Changing a minibinder against a DUF7606 protein

The target is a DUF7606 domain-containing protein from Gammaproteobacteria.

Target sequence: MDESTVVRKAVNYNCGHGQRLKVTYGFNKQGLPTYAQAYLSGKTRFMPINLYLSDMVGTTFGDDNNFSLHTAGITSKKYRADIQVQSPSSEIIYKSCSAR

Starting binder: SDEEIEELIRRKLFQIKPGPGPIILESGRPPTEEDFLKLFSKVAKEHGASAEVLERAYEKLAKEVEDDKYQKLGLEALKELIEEVRRSQ

Modelled complex:
């Protein structure tokens, strides 16, 4: 078994066009993100960390063939940065999201 | 900066794991040494990492990693990358 998520953090967002979104993030014991989870397009979507697209300045969950969530370089101590969510067709479906 | 490179290498080592769904790998299959090597190589190329910086990252991580086979695979991949960088200089 991997030693991935040891803590979960939820954030409520206000997004453009009056939309609201709740995202739950997983973090490992080093305080690094492991996944994001949100209710998107009628279903709860599980978006694993994308290590190829993530770096110090940007964290991406998911991939360009699925739902994806893009944000700053978050950790378990600082995870309330603005986010953007894309559909599997790379359409932005939630934008300008700020943590409440 | 050298510290950013070291931290990025550290993050990739601790975040790559098998699990439900893909982590960055197709379908969540167990990571291999080649998977670590690809991630570390990307960091090294994008940031122009020297063998010396990669060696410092290795030394720090060798003290931090636990008895975990994926973390150990990551260290082996980093060691291979250091040798590759030295050969190309």
């Amino acid at each position: 078994m991997d030693e991935s998520t040891v803590v979960r953090k939820a954030v409520n967002y206000n997004c453009g066009h009056g939309q609201r979104l709740k995202v739950t993030y997983g973090f490992n014991k080093q305080g690094l993100p492991t996944y994001a989870q949100a209710y998107l397009s009628g279903k709860t979507r599980f978006m694993p960390i994308n290590l190829y697209l993530s770096d110090m300045v940007g964290t991406t969950f998911g991939d360009d063939n699925n739902f994806s969530l893009h944000t700053a370089g978050i950790t378990s101590k600082k995870y309330r940065a603005d986010i953007q969510v894309q559909s599997p067709s790379s359409e932005i479906i939630y934008k300008s999201c700020s943590a409440r | 900066s050298d510290e950013e490179i070291e931290e990025l290498i550290r993050r990739k080592l601790f975040q790559i794991k098998p699990g439900p769904g893909p982590i960055i790998l197709e379908s969540g299959r167990p990571p291999t040494e080649e998977d670590f090597l690809k991630l570390f190589s990307k960091v090294a190329k994008e940031h122009g990492a020297s063998a010396e910086v990669l060696e410092r990252a290795y030394e720090k991580l060798a003290k931090e990693v636990e008895d975990d086979k994926y973390q150990k695979l990551g260290l082996e991949a980093l060691k291979e990358l250091i040798e590759e960088v030295r050969r190309s200089q």

Every structure and binding outcome here is a computer prediction, not a measurement.

1. Q: Is the Gln71Ile mutant predicted to hold the target as well as the starting binder, our first incumbent? A: Yes, about as well. Neither side chain makes a lasting target contact from this spot in the binder's fourth helix, which may explain the indifference. Gln71 stays.

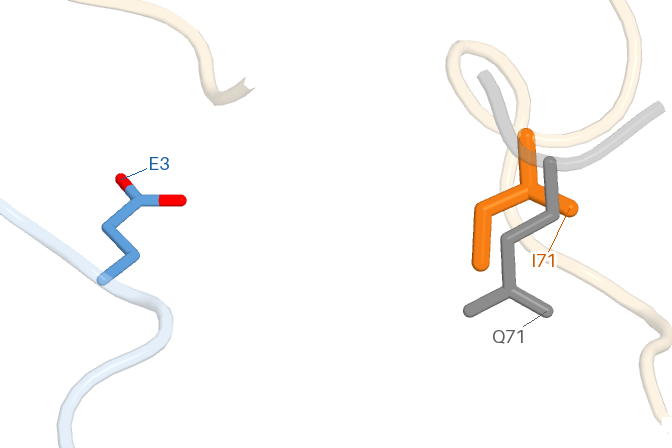
Gln71Ile near target Glu3, with the old side chain gray, the new one orange and target residues blue. These views use one predicted model apiece and draw its polar contacts as dashes; the discussion ignores those that don't recur across predictions.

2. Q: Is Ile16Met predicted to bind worse than the incumbent? A: No, better, and it becomes the incumbent. Both residues rest against target Leu51 from the loop after the binder's first helix. The partner is unchanged, so perhaps the longer, more flexible methionine simply fits that leucine more closely.

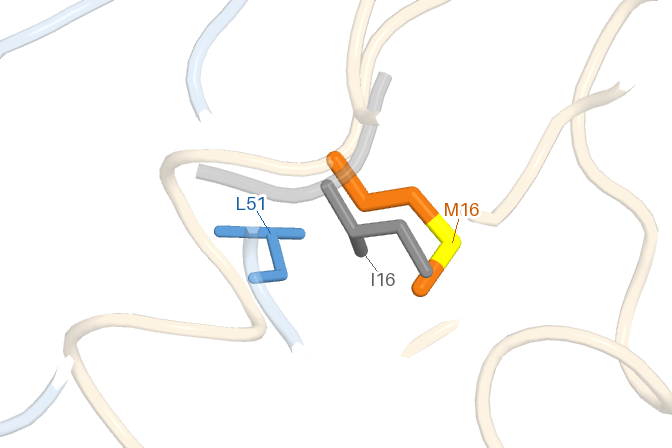
Ile16Met beside target Leu51.

3. Q: Does Pro20Leu/His47Arg leave predicted binding better or worse? A: Better, and both changes are carried forward. In the binder's loop, Pro20 grazes target Met1, Asp2, Phe46 and Pro48, while leucine brushes Pro48, Ile49 and Leu51. In the second helix, His47 has no steady partner, but the long, positive arginine forms a salt bridge with target Asp55. The bridge is a plausible benefit, though this mutant cannot apportion the credit.

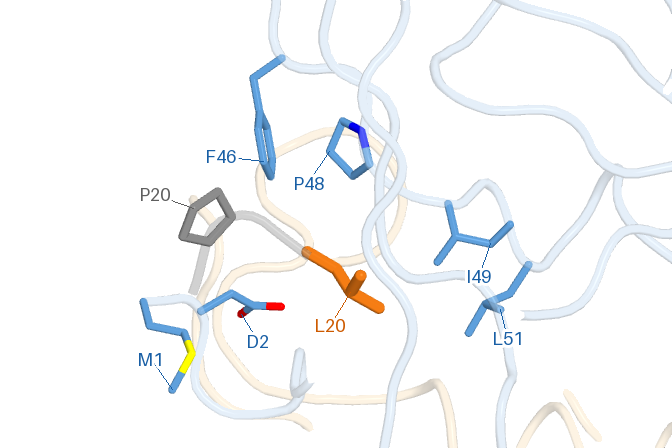
Pro20Leu with target Met1, Asp2, Phe46, Pro48, Ile49 and Leu51.

4. Q: Does Glu66Leu still hold the target as well in the model? A: No, far less well, and it is dropped. Glu66, in a binder loop, forms a salt bridge with target Lys29. Leucine has no charge to offer, and the mutant cannot be placed on the target with confidence, suggesting that the bridge helps anchor it.

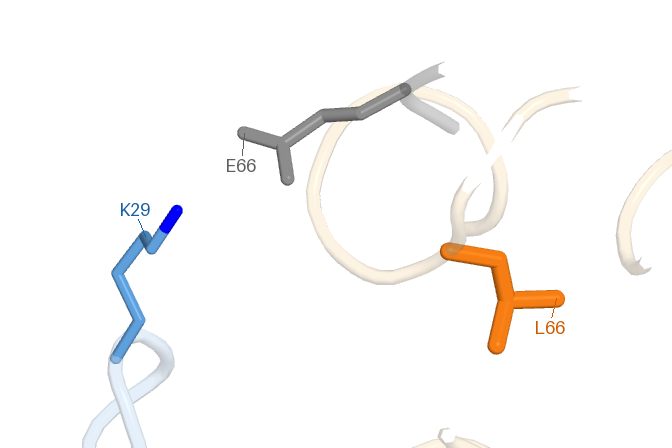
Glu66Leu laid onto the earlier design's pose, near target Lys29.

5. Q: Is Leu20Ile/Leu39Gly expected to bind worse than the incumbent? A: Yes, far worse, and neither change is kept. The binder's Leu20 only skims the target, whereas Leu39, in the second helix, lies against target Leu51 and Tyr52. Glycine removes that hydrophobic side chain and tends to loosen helices, making it the likelier culprit. However, the changes come together, and no reliable bound arrangement emerges to inspect.

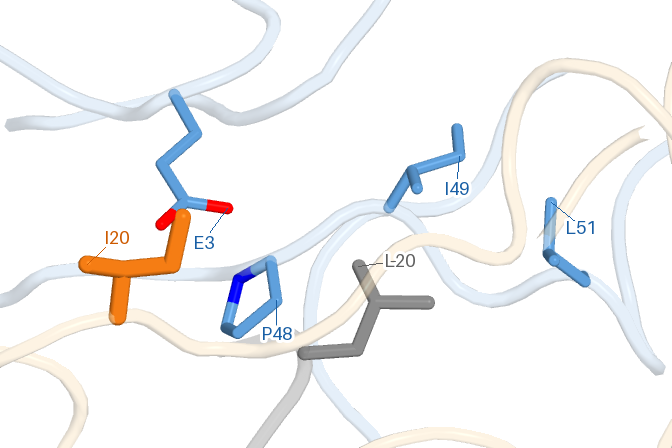
Leu20Ile laid onto the earlier design's pose, with target Glu3, Pro48, Ile49 and Leu51.

6. Q: Is predicted binding better or worse with Lys42Glu/Glu66Gln? A: Worse, so the incumbent stands. Lys42, in the binder's second helix, leans on target Tyr52 and hydrogen-bonds to its backbone; glutamate keeps only the packing. Neutral Gln66 gives up the salt bridge to target Lys29, and binder Leu8 loses touch with target Met56. Either change could be responsible.

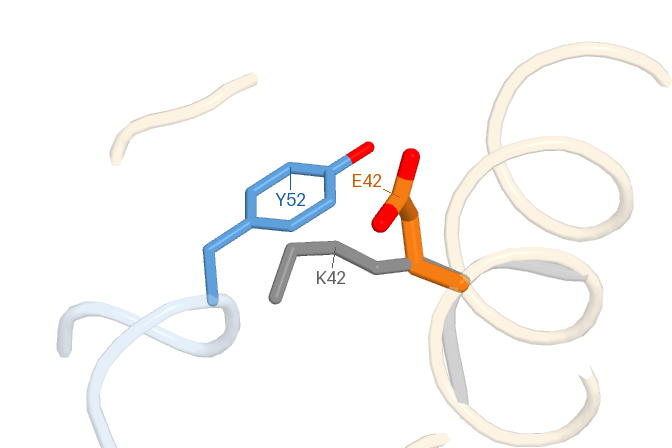
Lys42Glu beside target Tyr52.

7. Q: Is Glu66Tyr predicted to keep the incumbent's grip? A: No, it holds far less well and is set aside. Tyrosine finds no steady partner to replace target Lys29, and binder Ile23 slips off target Asn50. Aliphatic, amide and aromatic replacements have all featured in poorer mutants, pointing to the negative charge as what matters here.

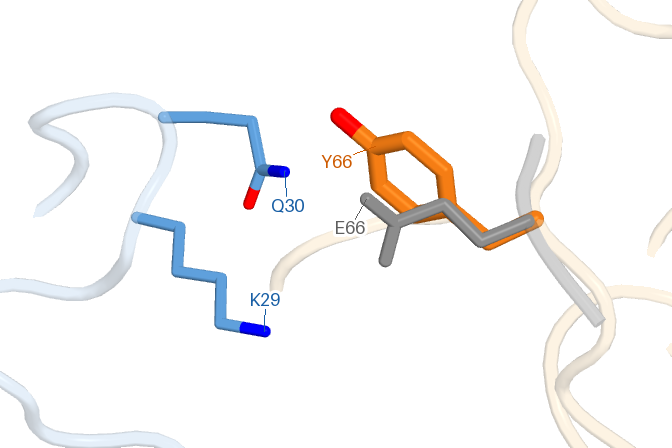
Glu66Tyr near target Lys29 and Gln30.

8. Q: Does the model make Leu8Lys/Leu20Arg a worse binder? A: Yes, far worse, and both changes are discarded. Leu8, in the binder's first helix, lies against target Asp55 and Met56; lysine keeps Met56 and forms a salt bridge with Asp55. Arg20 settles on target Phe46, and binder Glu4 reaches Met56. Meanwhile, the binder loses Arg47's bridge to Asp55, Lys12's packing against target Leu51 and Lys42's hydrogen bond to target Tyr52. Lys8 may compete with Arg47, although neither change is tested alone.

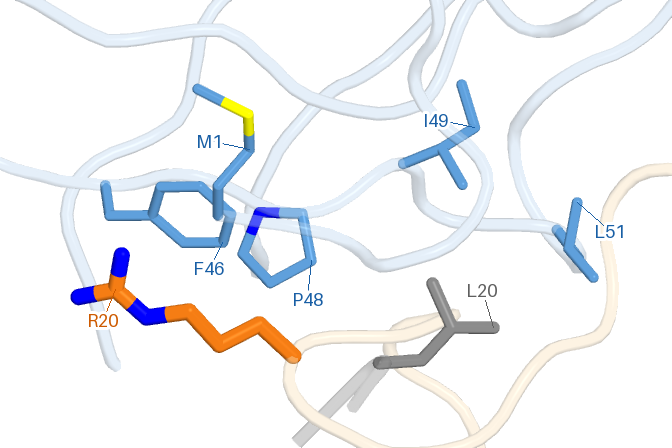
Leu20Arg with target Met1, Phe46, Pro48, Ile49 and Leu51.

9. Q: Which way does Ile24Lys move predicted binding? A: It gets worse, so Ile24 stays. This binder loop residue nestles against target Leu51 and Tyr52, while lysine makes no lasting contact. Its neighbor Ile23 also comes away from target Asn50, Gly62 and Asp63. A charge seems ill suited to this hydrophobic patch and may unsettle the loop.

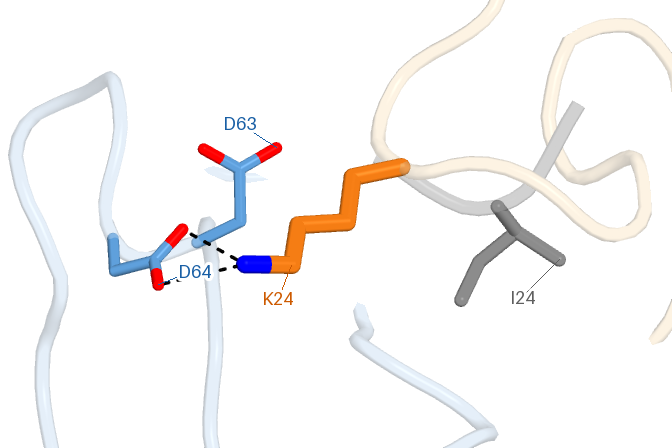
Ile24Lys near target Asp63 and Asp64, with the old binder laid onto the new pose.

10. Q: Should Pro18Tyr hold on as well as the incumbent, according to the prediction? A: Yes, about equally, and it is not adopted. Pro18, in the binder's loop, has no steady target partner, and tyrosine just grazes target Met1. So glancing a contact apparently adds little.

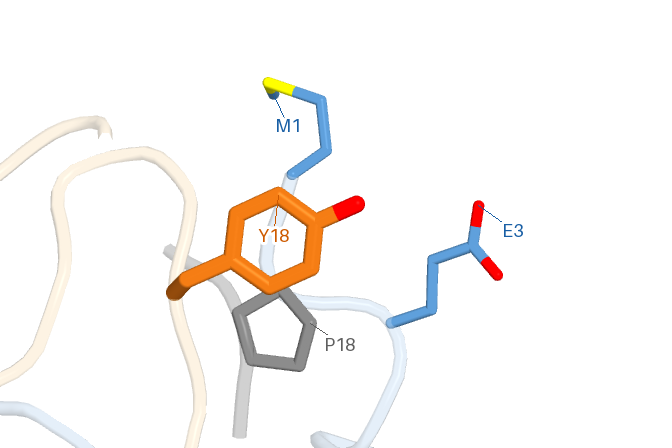
Pro18Tyr near target Met1 and Glu3.

11. Q: Is Lys42Phe a worse binder in the model? A: No, a better one, and it takes over as incumbent. Phenylalanine gives up the hydrogen bond but still lies against target Tyr52. Binder Leu39 gains a backbone hydrogen bond to that tyrosine, and binder Glu4 meets target Met56, while binder Ile23 leaves target Gly62. An aromatic ring probably suits Tyr52 better than a charged chain. Lysine's hydrogen bond looks dispensable, so its loss alone need not explain the earlier Glu42 mutant.

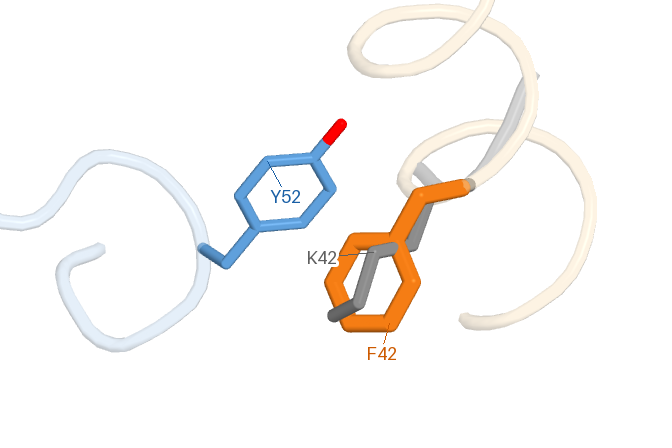
Lys42Phe beside target Tyr52.

12. Q: Does Arg10Ser make predicted binding better or worse? A: Worse, and Arg10 is retained. From the binder's first helix, arginine just reaches target Gln30; serine does not, and binder Leu39's hydrogen bond to target Tyr52 also disappears. So light a contact hardly explains the result, and serine's weaker preference for helices may contribute.

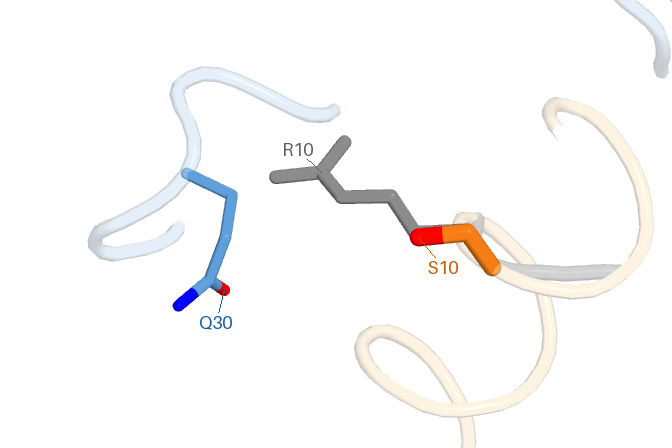
Arg10Ser near target Gln30.

13. Q: Is Leu25Ala expected to hold the target as firmly as the incumbent? A: Yes, about as firmly, and the incumbent remains. Neither residue in this binder loop position steadily touches the target. Binder Glu26 moves close to target Asp63, a like charge, without an evident cost.

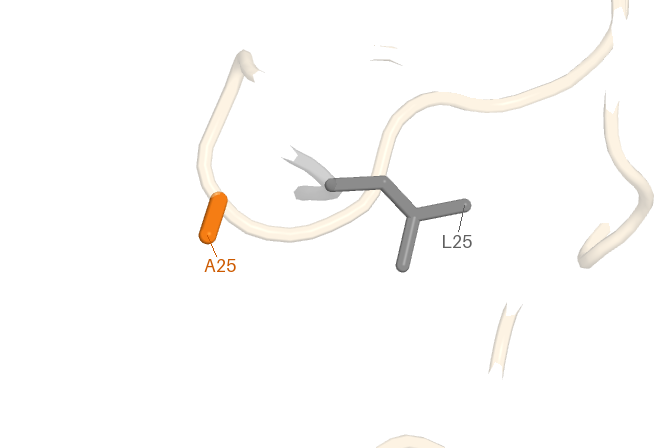
Leu25Ala, with no target residue close enough to draw.

14. Q: Is Lys17Tyr predicted to bind worse? A: No, the two are comparable, and Lys17 stays. This binder loop residue rests on target Ser4, and tyrosine reaches Glu3 as well. Extra contact near the start of the target chain seems to buy little.

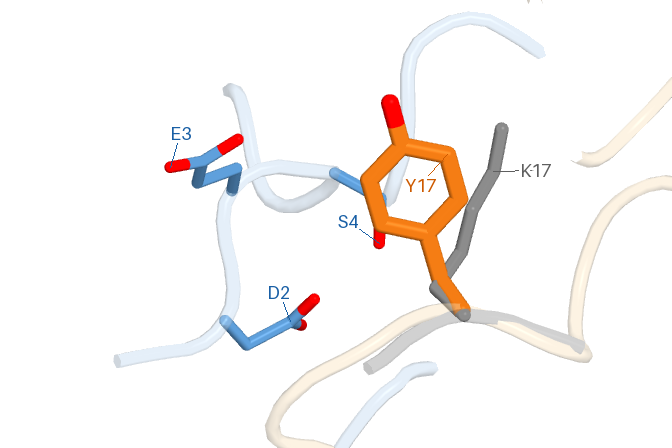
Lys17Tyr with target Asp2, Glu3 and Ser4.

15. Q: Is modelled binding better or worse after Lys12Phe? A: Far worse, and the change is rejected. Lys12, in the binder's first helix, hydrogen-bonds to the backbone of target Leu51 and Ser54 while lying along Leu51. Phenylalanine cannot donate those bonds, and the model finds no dependable placement for the mutant. Unlike at position 42, the lysine's polar tip appears essential.

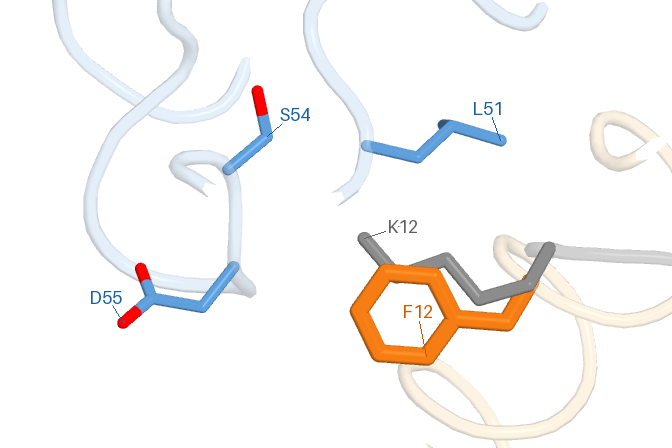
Lys12Phe with target Leu51, Ser54 and Asp55.

16. Q: Does Leu39Ile hold on as well in the prediction? A: No, less well, so Leu39 stays. Isoleucine still touches target Leu51 and Tyr52, and binder Pro22 gains contact with Leu51, but the backbone hydrogen bond to Tyr52 is absent. Branching nearer the backbone may disturb the helix's fit. Together with the glycine mutant, this suggests that leucine's particular shape matters.

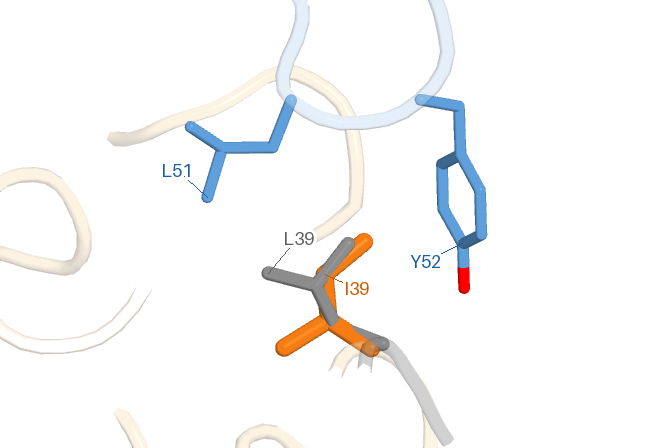
Leu39Ile beside target Leu51 and Tyr52.

17. Q: Is Glu7Gln expected to be worse at binding than the incumbent? A: Yes, worse, and it is not kept. Both side chains rest on target Met56 from the binder's first helix, but nearby Glu4 loses its own contact with that methionine. The contacts do not show why removing the charge should matter.

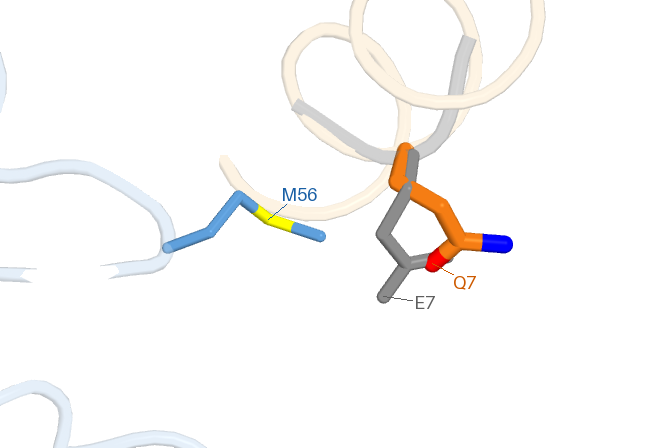
Glu7Gln beside target Met56.

18. Q: Does Arg47Ile leave predicted binding better or worse? A: Worse, so Arg47 stays. Isoleucine loses the salt bridge to target Asp55 and finds no other partner. The binder also loses Glu4's contact with target Met56 and Leu39's hydrogen bond to target Tyr52. This single change supports a real role for the arginine introduced alongside Leu20.

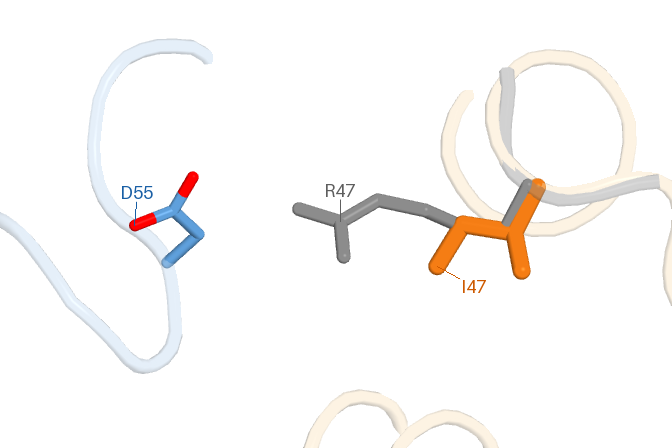
Arg47Ile near target Asp55.

19. Q: Is Lys17Gln/Ala62Lys predicted to hold the target as well as the incumbent? A: Yes, about as well, and neither change is adopted. Glutamine keeps the contact with target Ser4, while position 62, in the binder's third helix, has no steady target partner either way. Binder Ile23 regains target Gly62 with no apparent benefit.

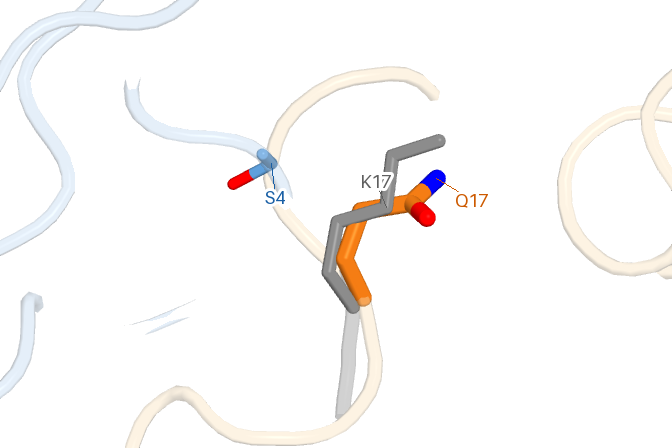
Lys17Gln beside target Ser4.

The best design overall carries Ile16Met/Pro20Leu/Lys42Phe/His47Arg. It is predicted to bind far better than the starting binder, with a confidently modelled interface.

Final binder: SDEEIEELIRRKLFQMKPGLGPIILESGRPPTEEDFLKLFSFVAKERGASAEVLERAYEKLAKEVEDDKYQKLGLEALKELIEEVRRSQ

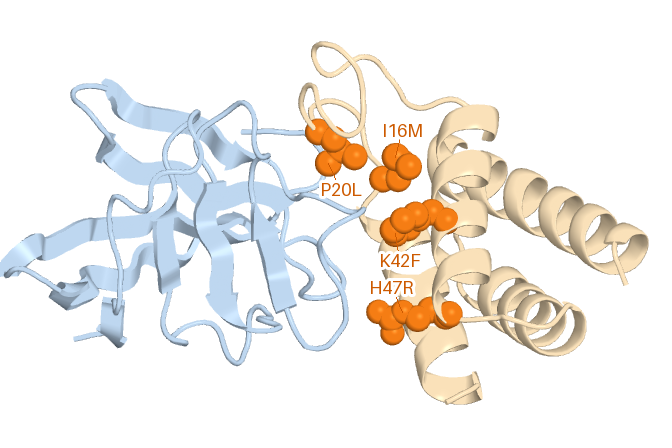
The final complex, with the target pale blue, the binder pale orange and the side chains that differ from the start as orange spheres.

The predictions favor hydrophobic cover for target Leu51 and Tyr52, supplied by binder Met16, Ile24, Leu39 and Phe42. They also favor well-placed polar partners: Lys12 for the target backbone at Leu51 and Ser54, Arg47 for target Asp55, and Glu66 for target Lys29. The binder's first helix completes the interface against target Asn28, Gln30, Leu32, Pro33 and Met56, and does better with Glu7 and Arg10 left in place.

The predictions argue against neutralizing position 66, putting phenylalanine at 12, adding a positive charge at 24, or replacing Leu39 even with its isomer. Binder positions 17, 18, 25, 62 and 71 tolerate the changes tried but show no gain. A new contact is best judged by what it displaces, since a mutant can gain a salt bridge and still be predicted to bind far worse.